Q: What is the target, and where does the binder sit?

A: It is a putative archaeal flagellar protein D/E from Halolamina pelagica, possibly just one domain. The binder, an antibody Fv, sits on a mostly helical surface. Structures and binding outcomes here all come from computed predictions, not measurements.

Q: The target sequence is MLLETIPDGYAGEVLVMEWLATLMERSGPAGAFRAVDYYENVGWISPTVEQRLVDVIGGPALDVFVDPTQPREPTAEEHAVSHEYLRVMARMNEI

The starting design is VH: QVQLQQSGPGLVKPSGTLSLTCAVSGASISSFVLWSWVRQSPGRGLEWIGGIYGGIGSLYSPSLKSRVTMSVDQPKNQFSLHLTSVTAADTAVYYCARDTYIHDYWGQGTLVTVSS VL: DIQLTQSPSSLSVSVGDRVTITCRASQAISRLLAWYQQKPGKAPKLLLYAVNYLDSGVPSRFSGSGSGTDFTLTISSLQPEDFATYYCQHTSGYIFFGGGTKVEIK

Predicted starting complex, target first:
């Protein structure tokens, strides 16, 4: 398990918002939901983290422009970016 | 404690293949982290060559992609770099690393000289 | 490709000086920006991550700031052990390093 919980407070919120906005702009909400589900299935994130991320993707705080007619699967590069956000947050939890 | 130990030849002929291996102890190579190769030369500074993201696969620097492969030997807990068609411009100190900006675990460095 | 341009490329300073190093990205980048310190003959050492978070054991005289294209590393009062080369790094899945800033004793 790479990330068990999202860091409490402002630091975790900023990283999650930046990460998910980027993921949604590139892959749309459907691509972002599939990515987060994949990360839980492969053991990168806990079910608790997955639910928190799903709530952010579906909530009003991430009101980014998304073309609903052109969803696509995240690329290996986008998954690598996701992995790096998760590692930064995991490091914050260790301190 | 995680340790990275590099091995491989320090002299390679032009047009040959540079091959280096990084042996990992204290963690599994199959873990969910980034395993990278980075090089450093006096004229160019630090340059990321590529890396292996656990569960995803390999991602290579666009400028080197046509000449680079990386591989994992899971039974030996090692990962390797292969750079083909080398020239004098590839002379550098080569490092393997884990989590190059979150976890500061670096190999000892290997000077590779490309010379006839 | 994102290019990171550090300035200055070198500077001569005295112990106790305030040191400011800048890292400029060729386009706006995320908060996945780190700073490394490297001493001769050694591998780089992580100093700051996520713009302004100090790695474990890094003294509080080091600080980071910035967003978008402009990022800064500051050493509030330089100590003898701080003479080194400093690199910024950004990741977008691909990893980019700045050209380095050598901090030398005057």

How does that design engage the target?

A: The heavy chain lies against the target's Trp44 and the helix from Ala76 to Arg91. The light chain shares that helix and reaches the target's Val14 and Glu18. Numbering is sequential along each chain, with no antibody scheme.

Q: What is the predicted binding consequence of heavy-chain Leu34Thr with light-chain Arg31Lys and Gly93Leu?

A: Reduced binding, so the starting design remains the current lead. Heavy-chain Leu34 in CDR-H1 packs against target Arg87, light-chain Arg31 in CDR-L1 meets target Val14 and Glu18, and light-chain Gly93 in CDR-L3 grazes the helix. Leucine may crowd that last spot, but the variant has no reliable pose to check.

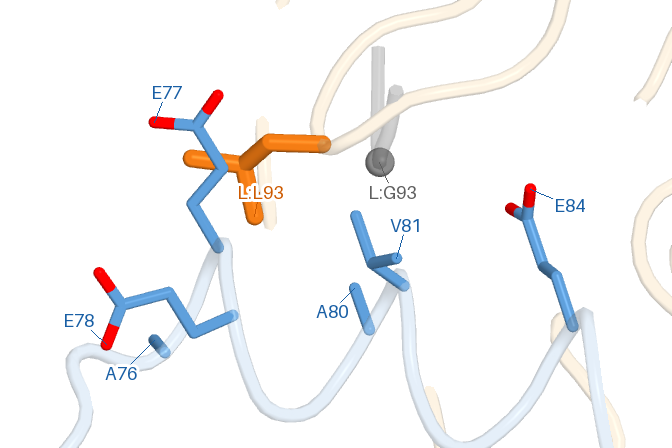
Light-chain Gly93Leu, overlaid on the earlier pose near target Glu77, Ala80 and Val81, with the old side chain gray, the new orange and the target blue. Here and below, any dashes link polar atoms that lie close in one sampled model; the discussion ignores those that don't recur across predictions.

Q: Is heavy-chain Ile56Val with light-chain Leu32Thr and Leu54Phe predicted to bind more strongly or more weakly than the current lead?

A: Far more weakly, with no dependable pose. Heavy-chain Ile56 in CDR-H2 nestles among target Trp44, Ala76, His79 and Ala80. Light-chain Leu32 in CDR-L1 rests on target Tyr85, while light-chain Leu54 in CDR-L2 only brushes target Ile95. Shrinking the first two plausibly costs hydrophobic packing.

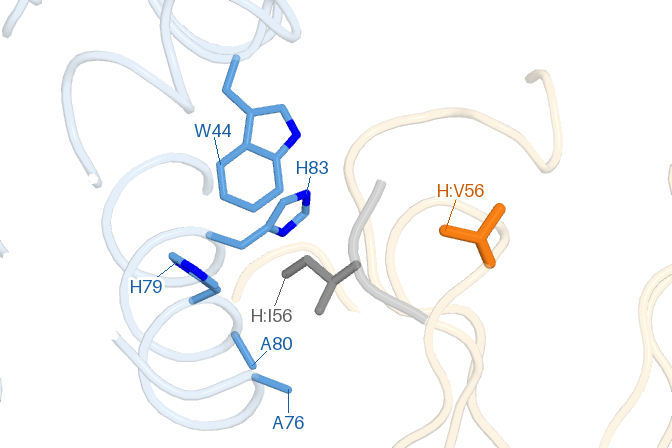
Heavy-chain Ile56Val, overlaid on the earlier pose near target Trp44, His79 and Ala80.

Q: Does heavy-chain Tyr101Lys show enhanced predicted affinity?

A: Yes, greatly enhanced, and it becomes the current lead. In CDR-H3, the tyrosine lies on target Glu84 and Val88, whereas lysine lies on Ala90. Heavy-chain Thr100 gains a backbone hydrogen bond to target Arg91, and heavy-chain Ile102 trades target Arg87 for Glu94, although light-chain Tyr49 loses target Ile95. A slimmer, flexible side chain may let the loop settle better.

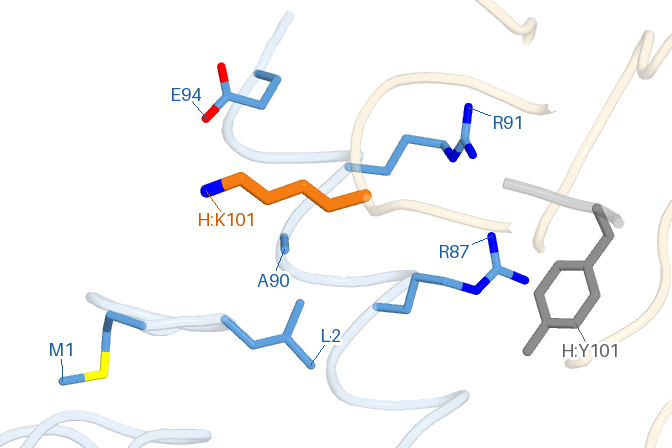
Heavy-chain Tyr101Lys, with the old binder overlaid on the new pose, near target Arg87, Ala90 and Arg91.

Q: Would you expect heavy-chain Phe32Met, Leu34Val and Thr100Ser to help engagement?

A: Yes, they should help, and all are carried forward. In CDR-H1, heavy-chain residue 32 leaves target Trp44 and His83 for Met1, and residue 34 goes from grazing His83 to packing against it. Heavy-chain Ser100 in CDR-H3 keeps the backbone bond to target Arg91. Heavy-chain Ser31 gains a backbone hydrogen bond to target Trp44, and heavy-chain Asp104 a salt bridge to target Arg91. No single substitution can take the credit.

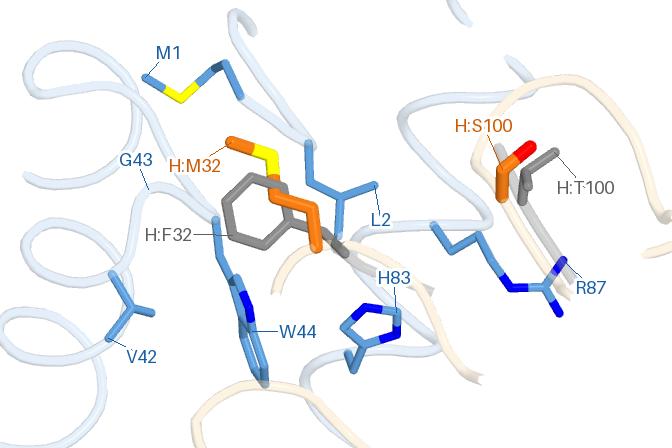
Heavy-chain Phe32Met and Thr100Ser near target Met1, Trp44, His83 and Arg87.

Q: Does heavy-chain Asp99His with light-chain Tyr53Val and Asp55Ser sacrifice predicted binding strength?

A: Yes, a great deal, and no trustworthy pose emerges. Heavy-chain Asp99 in CDR-H3 sits against target Arg87. In CDR-L2, light-chain Tyr53 covers target Met92, and light-chain Asp55 forms a salt bridge with target Arg91. Removing acids beside arginines probably hurts, as may losing the ring.

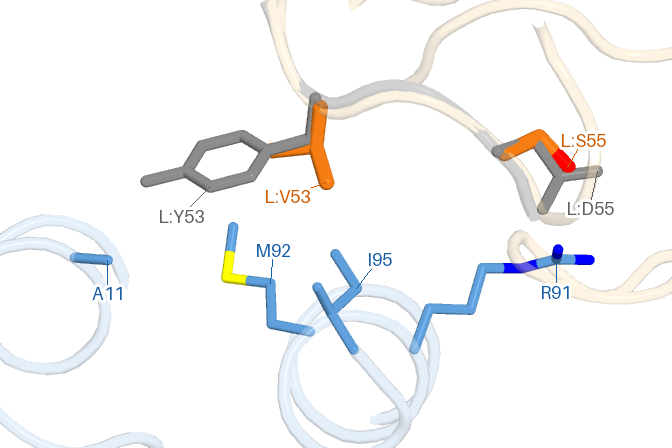
Light-chain Tyr53Val and Asp55Ser, overlaid on the earlier pose near target Arg91 and Met92.

Q: How does predicted binding respond to heavy-chain Gly54Trp and Asp99Glu?

A: It is enhanced, making this the current lead. In CDR-H2, glycine hardly reaches target Trp44, but tryptophan packs against Val42 and makes a backbone hydrogen bond to Trp44. The longer acid at heavy-chain 99 turns packing against target Arg87 into a salt bridge. Either could explain the gain. Heavy-chain Ile56 also picks up target Ala80, while heavy-chain Ser31 loses its bond and Val34 its packing.

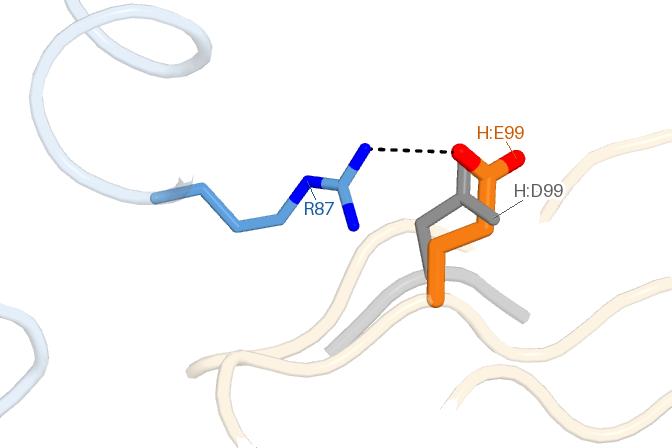
Heavy-chain Asp99Glu beside target Arg87.

Q: Is heavy-chain Trp54Phe with Gly55Ser and Asp104Glu a stronger or weaker predicted binder?

A: Neither, it is about on par, so the current lead stays. Phenylalanine loses the tryptophan's contacts, merely grazing target Trp44. Serine next door keeps the glycine's backbone bond to target Tyr38 and takes over Val42, perhaps compensating. In CDR-H3, glutamate gives up the aspartate's salt bridges to target Arg87 and Arg91, at no evident net cost.

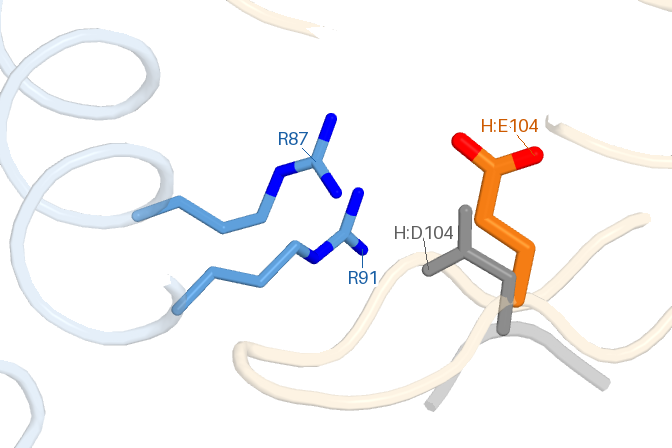
Heavy-chain Asp104Glu near target Arg87 and Arg91.

Q: Do heavy-chain Ile56Leu, Leu59Gly and Ile102Arg enhance predicted affinity?

A: No, it is greatly diminished, and the pose changes. Heavy-chain residues 56 and 102 lose their holds on the target's Trp44 patch and Glu94, with no steady replacements. Heavy-chain residue 59 in CDR-H2 leaves target Glu77 and just brushes Tyr10. Lost packing and an added positive charge near the target's arginines are both possible causes.

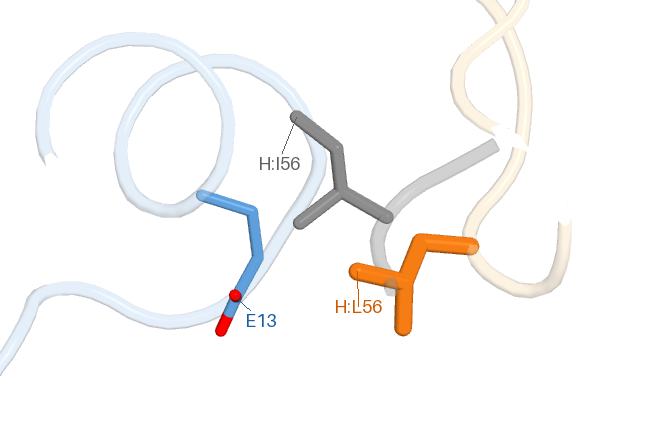
Heavy-chain Ile56Leu, with the old binder overlaid on the new pose, near target Glu13.

Q: Should heavy-chain Met32Gln, Val34Lys and Lys101Glu help the binder engage?

A: No, they should hinder it. Glutamine swaps methionine's packing, now on target Gly43, for hydrogen bonds to the backbone of Met1 and Val42. Heavy-chain residue 34 grazes target Glu84 instead of His83, and heavy-chain Glu101 keeps target Ala90 while adding Leu2. These contacts do not explain the decline.

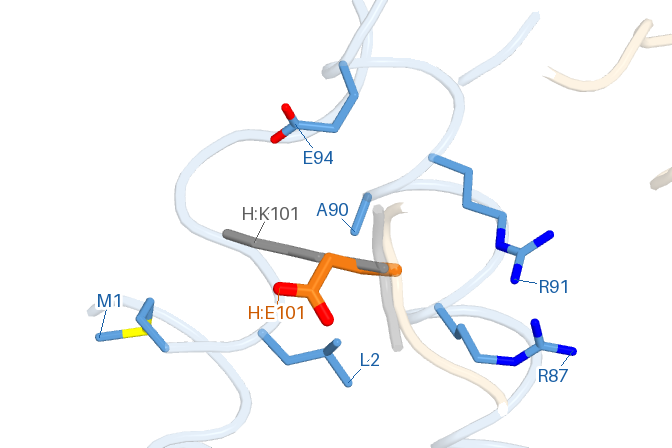
Heavy-chain Lys101Glu near target Leu2 and Ala90.

Q: Is predicted strength sacrificed by heavy-chain Trp54Tyr and Ile56Gly with light-chain Asp55Gln?

A: Yes, heavily, and the pose is uncertain. Tyrosine replaces the larger ring on target Val42, glycine removes the side chain against target Trp44, His79 and Ala80, and glutamine cannot form the salt bridge to target Arg91. Their separate costs are unknown.

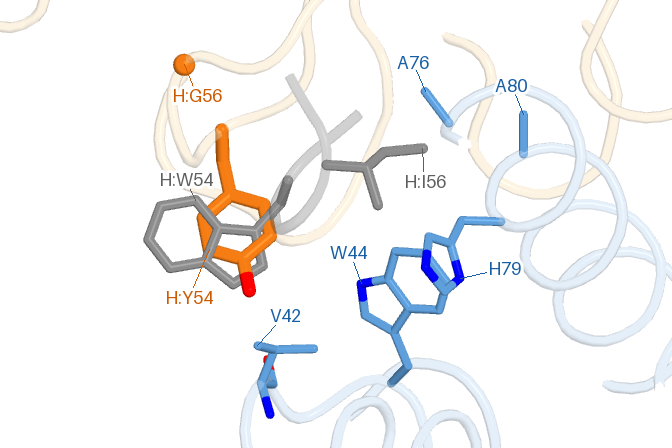
Heavy-chain Ile56Gly and Trp54Tyr, overlaid on the earlier pose near target Val42, Trp44 and His79.

Q: What does heavy-chain Tyr53Leu do to predicted binding?

A: It reduces it. This CDR-H2 tyrosine packs against target Ala80 and His83, and leucine keeps both while adding Trp44 and His79. Yet heavy-chain Trp54 and Ser100 lose backbone bonds to target Trp44 and Arg91, and heavy-chain Ile56 trades target Ala80 for Tyr38. The ring may hold its neighbours in better positions.

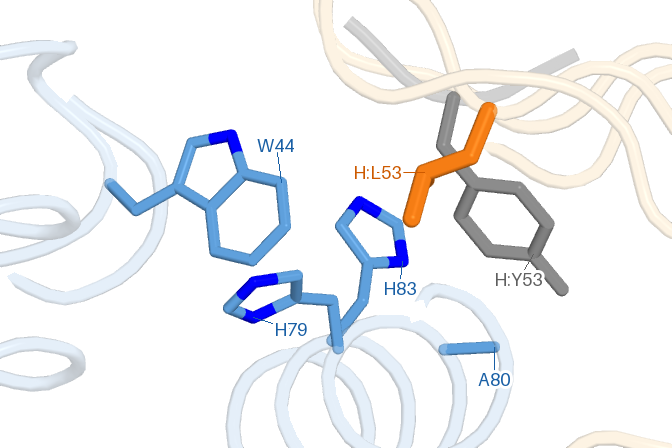
Heavy-chain Tyr53Leu among target Trp44, His79, Ala80 and His83.

Q: Is light-chain Tyr49Glu expected to be stronger or weaker than the current lead?

A: About level, and it is not kept. This framework tyrosine lies across target Val88, Arg91 and Met92. Glutamate keeps Val88 and forms salt bridges with Arg87 and Arg91. However, heavy-chain Asp104 loses its bridge to target Arg87, and heavy-chain Ile102 loses target Glu94. The new acid may simply compete with an existing one.

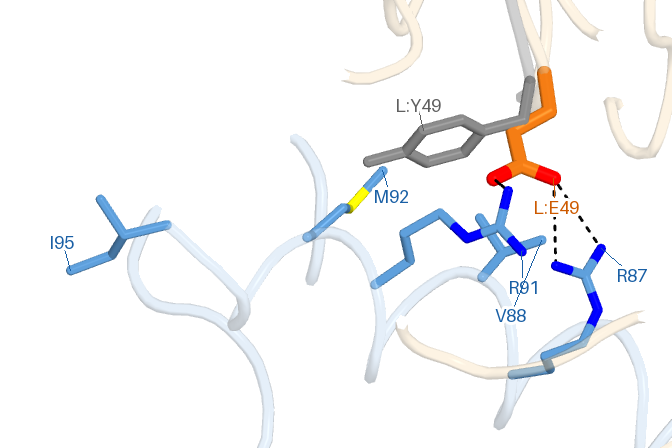
Light-chain Tyr49Glu near target Arg87, Val88 and Arg91.

Q: Does heavy-chain Tyr53Arg with Ile102Leu raise predicted affinity?

A: No, it falls sharply, and the binder adopts another pose. Arginine lands on target Phe65, away from the tyrosine's Ala80 and His83, while leucine finds no lasting replacement for target Glu94. A charged side chain may suit the tyrosine's snug site poorly, though the substitutions cannot be separated.

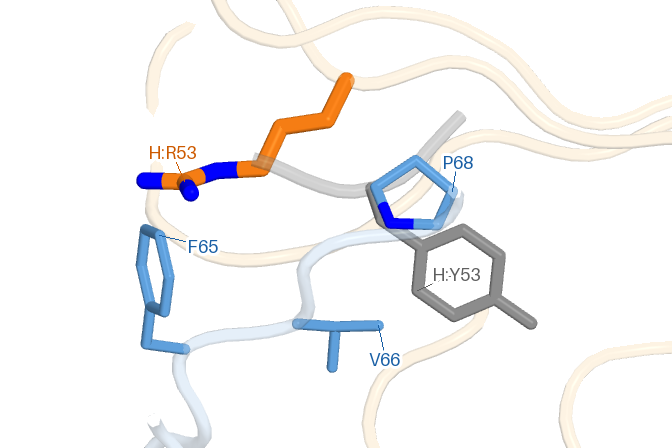
Heavy-chain Tyr53Arg, with the old binder overlaid on the new pose, near target Phe65, Val66 and Pro68.

Q: Would you expect light-chain Tyr53Asp to aid engagement?

A: No, it should hinder it. The tyrosine packs against target Ala11 and Met92, whereas aspartate only skims Met92, and light-chain Tyr49 loses that methionine too. A short, charged side chain seems a poor cover for this nonpolar patch.

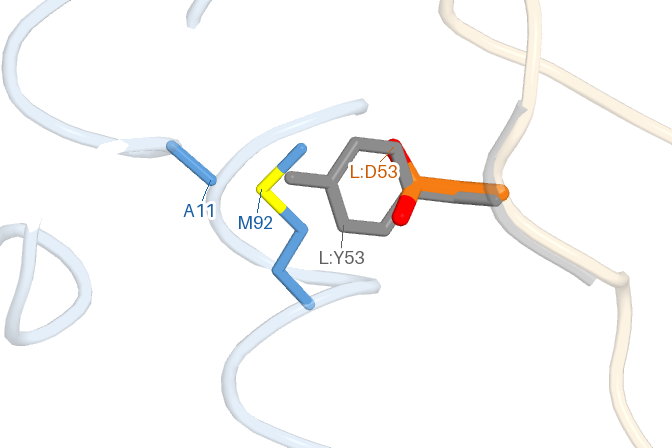
Light-chain Tyr53Asp near target Ala11 and Met92.

Q: Do heavy-chain Gly55Tyr and Glu99Asn with light-chain Leu32Tyr cost predicted strength?

A: Yes, a large amount, leaving no credible pose. Bulky rings replace the glycine bonded to target Tyr38 and the leucine against target Glu84 and Tyr85, while neutral asparagine cannot form the salt bridge to target Arg87. Crowding, lost charge or both could be responsible.

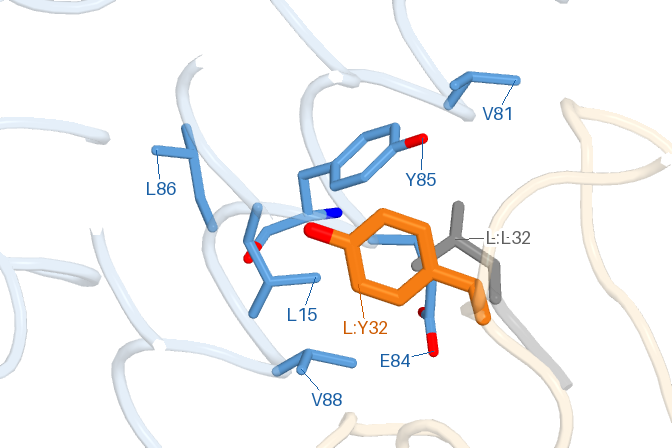
Light-chain Leu32Tyr, overlaid on the earlier pose near target Glu84, Tyr85 and Val88.

Q: What is the predicted effect of heavy-chain Gly55Asn?

A: Binding is essentially unaltered, so the glycine stays. Asparagine preserves the backbone bond to target Tyr38 and adds packing against Val42, but heavy-chain Trp54 loses its bond to target Trp44. Gain and loss appear to cancel.

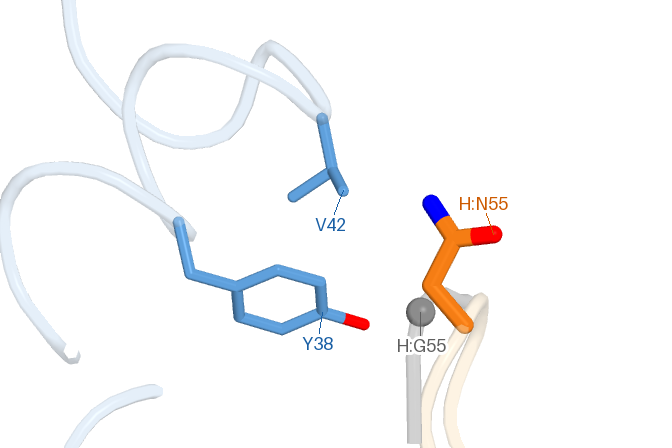
Heavy-chain Gly55Asn near target Tyr38 and Val42.

Q: Does light-chain Ser30Gly make a stronger or weaker predicted binder?

A: Neither, so the current lead stands. This CDR-L1 serine only fringes target Glu18 and Tyr85, and glycine still grazes Glu18. Light-chain Arg31 gains packing against target Leu15, but the serine's side chain seems to matter little.

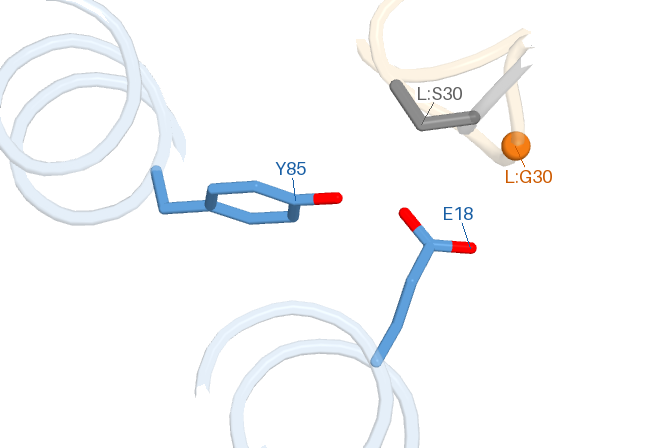
Light-chain Ser30Gly near target Glu18 and Tyr85.

Q: Which design comes out best overall?

A: The one carrying heavy-chain Phe32Met, Leu34Val, Gly54Trp, Asp99Glu, Thr100Ser and Tyr101Lys, with the light chain unchanged. It is predicted to bind far better than the start, with a confidently modelled interface.

Its sequence is VH: QVQLQQSGPGLVKPSGTLSLTCAVSGASISSMVVWSWVRQSPGRGLEWIGGIYWGIGSLYSPSLKSRVTMSVDQPKNQFSLHLTSVTAADTAVYYCARESKIHDYWGQGTLVTVSS VL: DIQLTQSPSSLSVSVGDRVTITCRASQAISRLLAWYQQKPGKAPKLLLYAVNYLDSGVPSRFSGSGSGTDFTLTISSLQPEDFATYYCQHTSGYIFFGGGTKVEIK

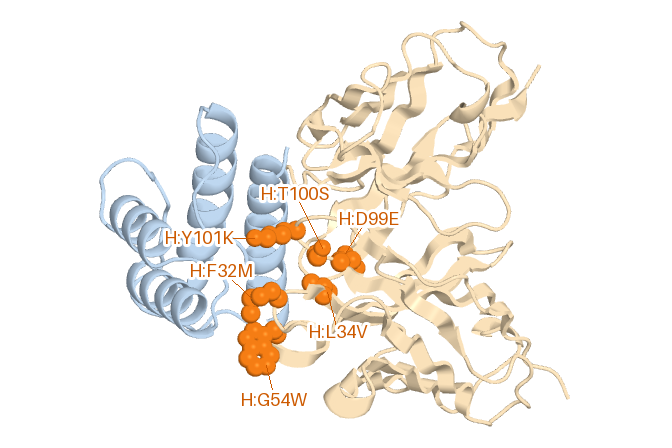
The final complex, with the target pale blue, the binder pale orange and side chains that differ from the start as orange spheres.

Q: What does this target want from a binder?

A: The predictions favor hydrophobic packing on either side of a charged patch. On one side, heavy-chain Tyr53, Trp54 and Ile56 cover target Val42, Trp44, His79, Ala80 and His83, with a small residue at heavy-chain 55 bonding to target Tyr38. On the other, light-chain Tyr53 covers target Ala11 and Met92. Between them, target Arg87 and Arg91 pair with acids at heavy-chain 99 and 104 and light-chain 55, and an extra acid at light-chain 49 brings no net gain. Flexible lysine is favored over tyrosine at heavy-chain 101.

The clearest things to avoid are leucine at heavy-chain 53 and aspartate at light-chain 53. Replacing heavy-chain Ile56 or Ile102, or neutralising heavy-chain 99 or light-chain 55, also looks risky, though those changes only appear alongside others. Added contacts are not in themselves a predicted gain, especially when they displace a neighbour's backbone hydrogen bond.